The target is the Cupin 2 conserved barrel domain protein from Methanobacterium.

Target sequence: MSSIPDVMDVAKSGYNLLLENNRVRVLEIRLKPGEKSPMHNHPNDHVIYVVKDAEFKLYFPNGNTEVFKLVEGQVKWIKAGSHQTENVGSTEGHCIVVETKN

Starting binder sequence: SSEEELDQETLLEIIMILLPALKKAKPMESEEEAEEVAEEFIERLKRKYGMDDEDVEFLREFYQAIREVIR

All the structures and binding effects that follow are predicted by computation, and none has been measured.

Does the E61V mutant, changed in the binder's third helix, retain, exceed, or fall short of the starting design's predicted binding?

Result: It retains it. Glutamate and valine both rest against the target's L19, so this contact seems not to depend on the charge. The starting design remains the current lead.

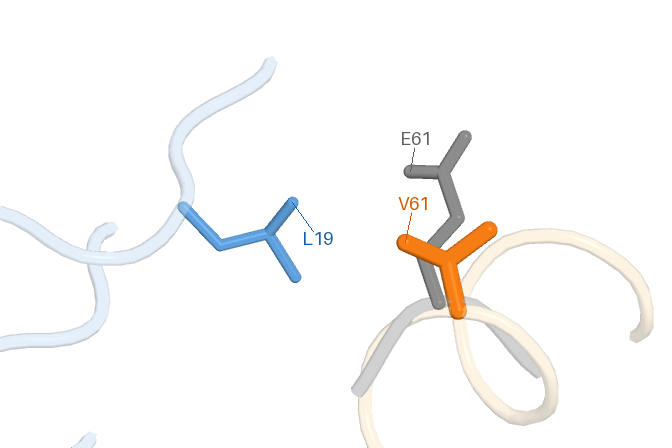
E61V beside target L19, with the old side chain in gray, the new one in orange and target residues in blue. The close-ups each come from a single predicted structure, whose polar contacts are dashed; only those that persist from model to model count as bonds in the text.

How does binding shift, if at all, with F62K, one position along?

Result: Predicted binding shifts sharply downward. The binder's F62 lies against the target's V26 and V98, two nonpolar strand residues, and with lysine there the mutant has no reliably modelled placement on the target. Burying a charge against these valines is probably too costly.

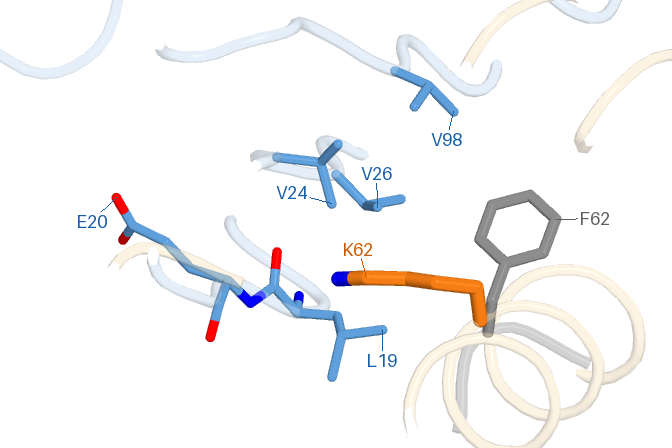
F62K, laid onto the earlier design's pose, with target L19, V24, V26 and V98.

Is the E5P mutant, changed in the binder's opening loop, a better binder than the current lead?

Result: Yes, it is predicted to be the better binder. E5 forms a salt bridge with the target's R23, whereas proline only grazes that arginine. Farther along, binder P20 gains contact with target Y49. Losing a salt bridge does not explain a gain, though proline's restricted backbone may steady the loop. E5P is carried forward.

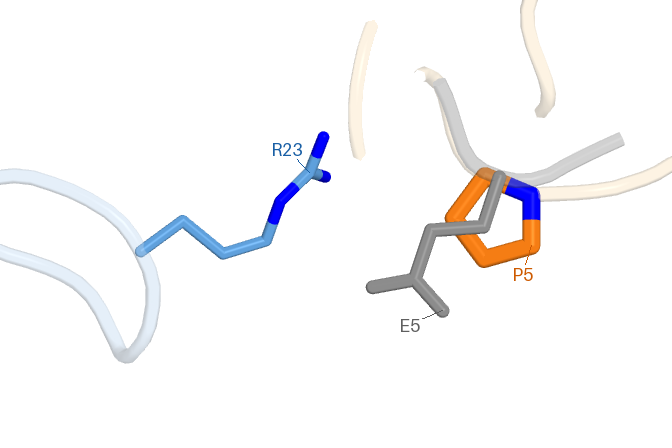
E5P near target R23, with the old binder laid onto the new pose.

Does K23H, in the binder's first helix, raise binding?

Result: It does, in the prediction. The lysine touches the target's V51 and forms a salt bridge with its E72. Histidine gives up the bridge but stays against both residues, adds contact with target Y49, and hydrogen bonds to Y49 and the backbone of V51. A compact ring that can both pack and hydrogen bond seems to suit this partly polar spot. K23H joins the current lead.

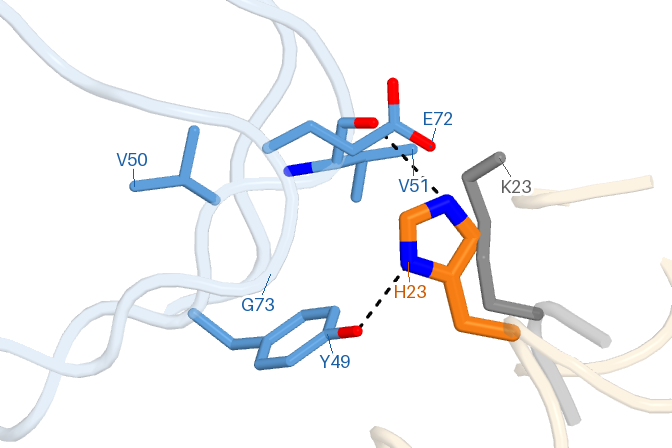
K23H among target Y49, V51, E72 and G73.

Is L19M, in the same binder helix, expected to enhance or reduce affinity?

Result: It is expected to reduce it greatly. Methionine meets the same target residues as leucine, Y49 and I96, but nearby, binder P20 loses target Y49 and binder H23 loses target V51, hydrogen bond included. The longer, unbranched chain may disturb how this end of the helix sits, and contacts gained elsewhere do not appear to compensate.

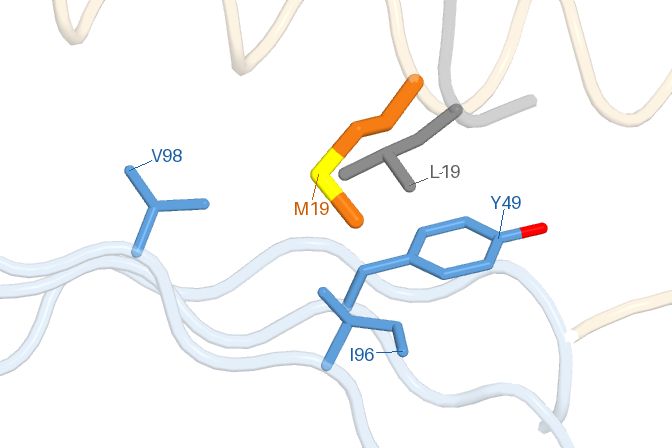
L19M with target Y49, I96 and V98.

Does E9A, early in the first helix, retain, exceed, or fall short of the current lead's binding?

Result: It retains the predicted binding. Neither side chain makes a lasting contact with the target in this comparison, so trimming the glutamate presumably removes little of use. E9 stays.

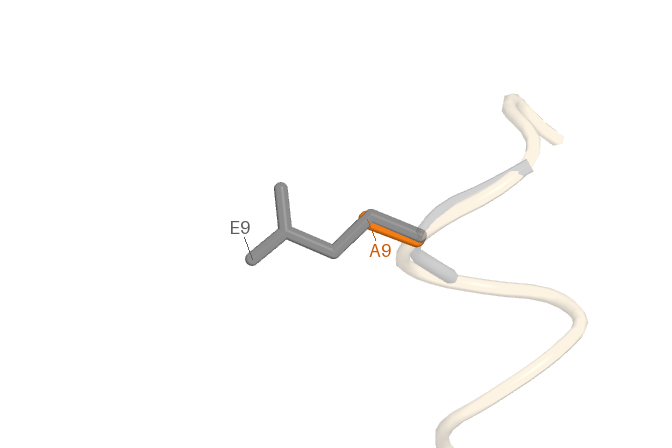
E9A, with no target residue close enough to be drawn.

Which way, if any, does binding move with D55W in the third helix?

Result: It moves far downward in the prediction. The binder's D55 forms a salt bridge with target R23. Tryptophan lies against R23 and target V24 but offers no negative charge. Across the interface, binder L19 loses target I96, and binder H23 loses its hydrogen bond to the target's V51 backbone. Both the lost charge and the added bulk could be responsible.

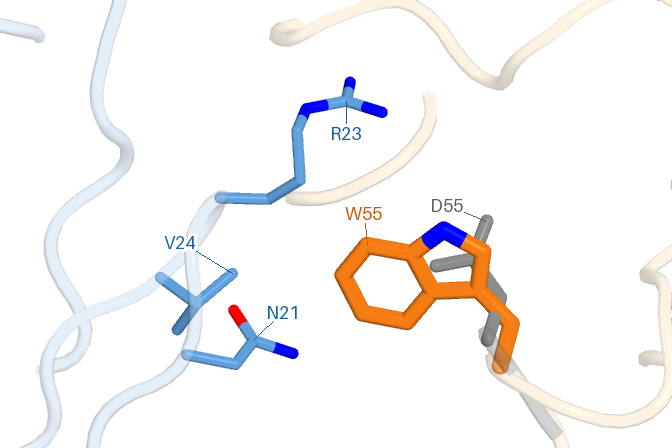
D55W with target N21, R23 and V24, the old binder laid onto the new pose.

Do E33L in the second helix and F58L, Y63V and R67Q in the third together make a better binder than the current lead?

Result: No, they make a poorer one, as modelled. Of these positions only 58 consistently touches the target. Phenylalanine there covers the target's L19, E20, N21 and V24, while leucine reaches only R23. Binder L19 also loses target I96 again. The reduced coverage is a plausible cause, but with the changes made together, none can be singled out.

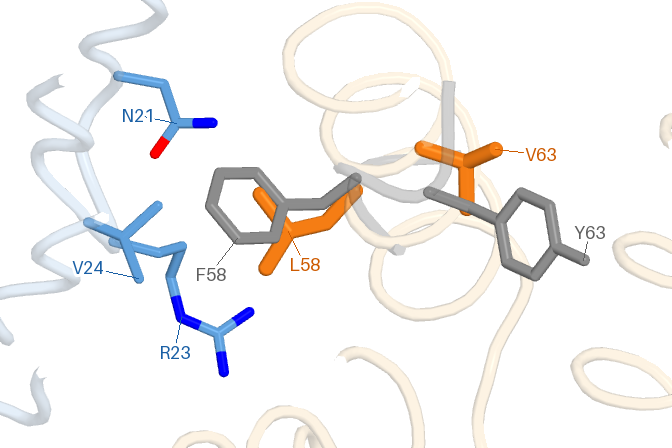
F58L and Y63V with target N21, R23 and V24, the old binder laid onto the new pose.

Does Q64R, in the third helix, raise binding?

Result: It doesn't; predicted binding is about flat. Neither glutamine nor arginine settles against the target, so the added positive charge apparently finds no partner there.

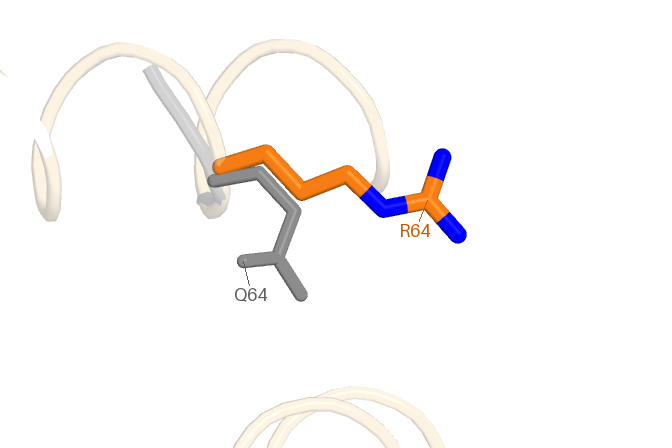
Q64R, with no target residue near enough to be shown.

Should we expect E61D to enhance or reduce affinity?

Result: It is expected to do neither. Glutamate and the shorter aspartate both just brush the target's L19. Taken with E61V, this suggests that binder position 61 is a tolerant site at the rim of the interface.

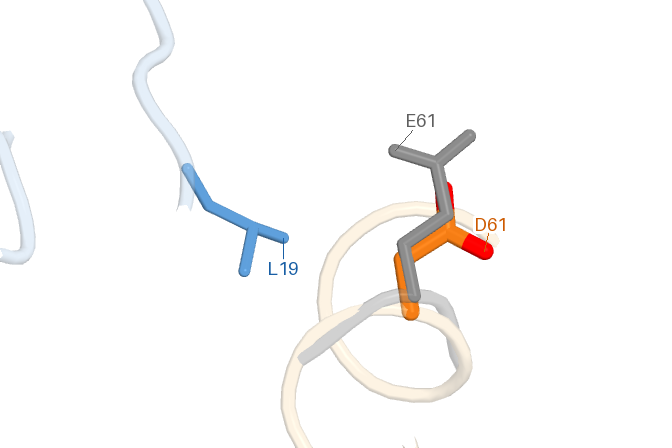
E61D beside target L19.

Does a mutant combining L6V, in the opening loop, with F58M, A65V and I66V retain, exceed, or fall short of the current lead's binding?

Result: It roughly retains it in the prediction. Binder V6 keeps the backbone hydrogen bond to target R23, and V66 keeps the contact with target I96. Methionine at 58 holds only target V24 out of the patch that phenylalanine covers, while valine at 65 newly reaches target L18. Gains and losses may cancel, and these changes are not adopted.

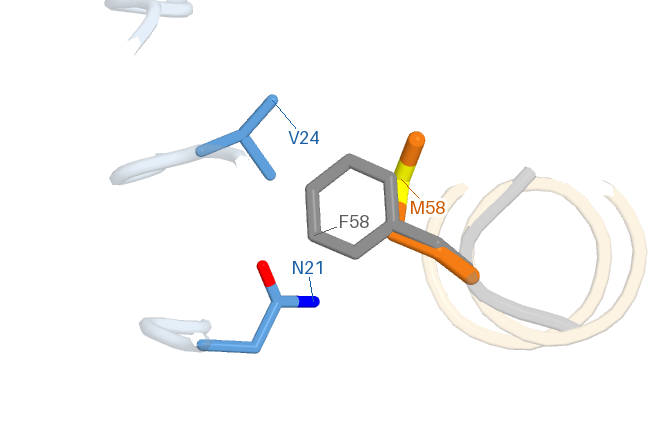
F58M with target N21 and V24, the old binder laid onto the new pose.

How does binding shift, if at all, with F62W?

Result: The predicted shift is downward. In the current lead, binder F62 sits against the target's L19 and V26, and the larger tryptophan hardly reaches either. Binder Q8 also loses its hold on target R23, and binder L12 loses target V98. Since lysine fares poorly here too, the site seems to need both nonpolar character and a shape close to phenylalanine's.

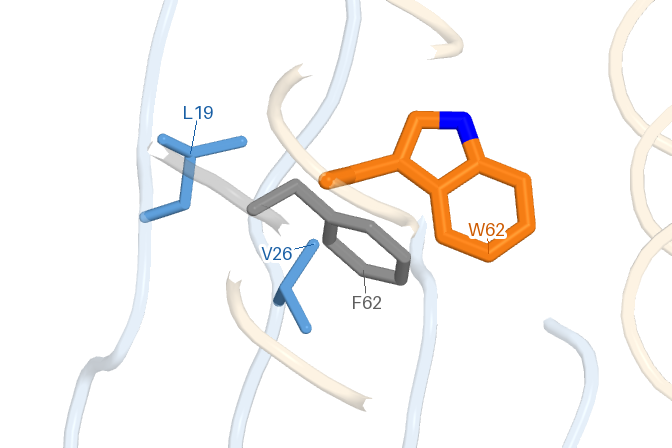
F62W with target L19 and V26.

Is a mutant carrying L6V, D55E, F58M and I66W a better binder than the current lead?

Result: Yes, it is the better binder by prediction. Binder V6 preserves the backbone hydrogen bond to target R23, E55 preserves the salt bridge to it, and M58 lies against target R23 and V24. Where isoleucine at 66 touches only target I96, tryptophan also packs against and hydrogen bonds to target Y49. Binder Q8 gains a hydrogen bond to R23 as well, though binder L19 loses I96.

L6V and F58M also appear in the earlier combination that comes out level, which points toward D55E or I66W, but neither is tested alone. All four changes are carried into the current lead.

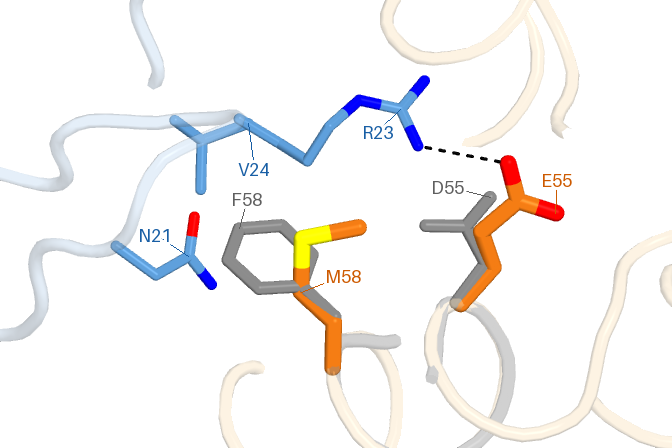
F58M and D55E with target N21, R23 and V24, the old binder laid onto the new pose.

Does Q8D, at the start of the first helix, raise binding?

Result: It doesn't; modelled binding stays about level. The binder's glutamine hydrogen bonds to target R23 and to the backbones of R23 and K101. Aspartate replaces these with a salt bridge to R23 and a hydrogen bond to the target's N102 backbone, still touching target T100. It looks like an even exchange of polar contacts, and Q8 stays.

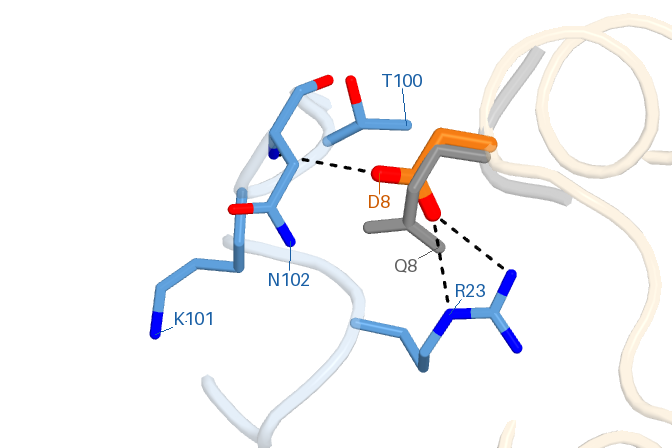
Q8D with target R23, T100, K101 and N102.

Is A65T, in the third helix, expected to enhance or reduce affinity?

Result: It is expected to do neither. Threonine makes fuller contact with target L18 than alanine does, but binder V69 loses target H94, which may offset any benefit.

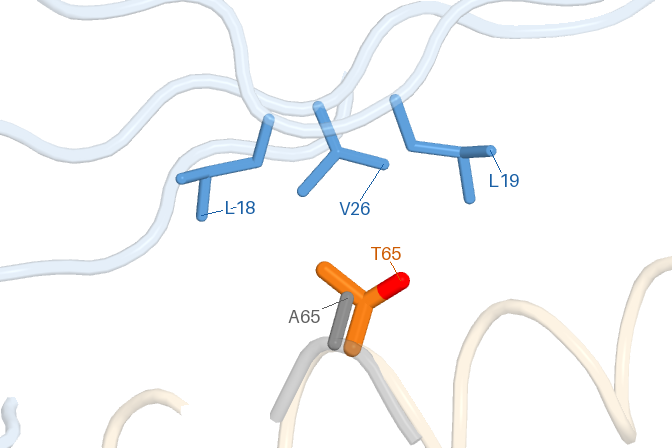
A65T with target L18, L19 and V26.

Does Y63V on its own retain, exceed, or fall short of the current lead's binding?

Result: It retains the predicted binding. Neither residue holds a contact with the target, although binder M58 picks up target N21. This makes Y63V a less likely cause of the earlier drop with E33L, F58L and R67Q, though the surrounding sequence now differs.

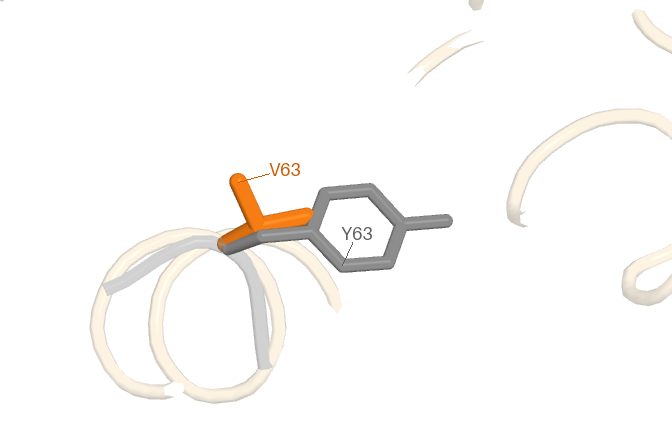
Y63V, with no target residue within drawing distance.

What happens to binding with V6H in the opening loop?

Result: It shifts downward in the prediction. Histidine keeps the backbone hydrogen bond to target R23, as leucine and valine do, but binder Q8 loses both its packing and its hydrogen bonds with that arginine. The polar ring may unsettle the way the loop leads into the first helix. V6 stays.

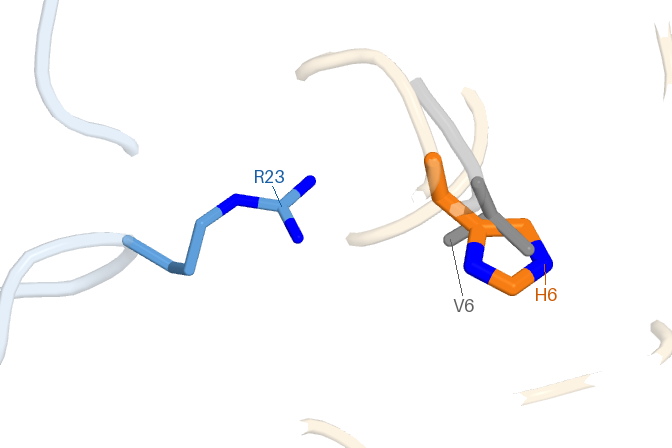
V6H beside target R23.

The best design overall carries E5P, L6V, K23H, D55E, F58M and I66W. It has a confidently modelled interface and is predicted to bind far better than the starting design.

Final binder sequence: SSEEPVDQETLLEIIMILLPALHKAKPMESEEEAEEVAEEFIERLKRKYGMDDEEVEMLREFYQAWREVIR

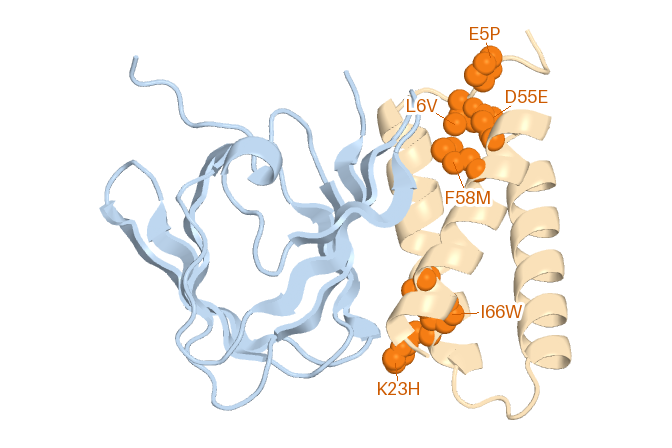
The whole final complex, with the target in pale blue, the binder in pale orange and side chains that differ from the start as orange spheres.

What, then, does this target want from a binder? The predictions favor well-fitted nonpolar side chains from the first and third helices across its strands. Binder L12, I15 and M16 together cover target V47, V75, W77 and V98, and binder V69 covers target L18, H94 and I96, though these positions are never varied. Shape matters where it is tested: leucine is preferred at binder position 19, against target Y49, and phenylalanine at 62, against target V26 and V98.

Around target Y49, the predictions favor rings that also hydrogen bond: histidine at binder position 23 and, less certainly, tryptophan at 66. Around target R23, they favor an acidic residue at binder position 55, glutamine or aspartate at 8, leucine or valine at 6, and proline at 5. Binder positions 9, 61, 63, 64 and 65 tolerate the changes tried, with no predicted gain. The choices to avoid, on these predictions, are lysine or tryptophan at 62, methionine at 19, tryptophan at 55 and histidine at 6.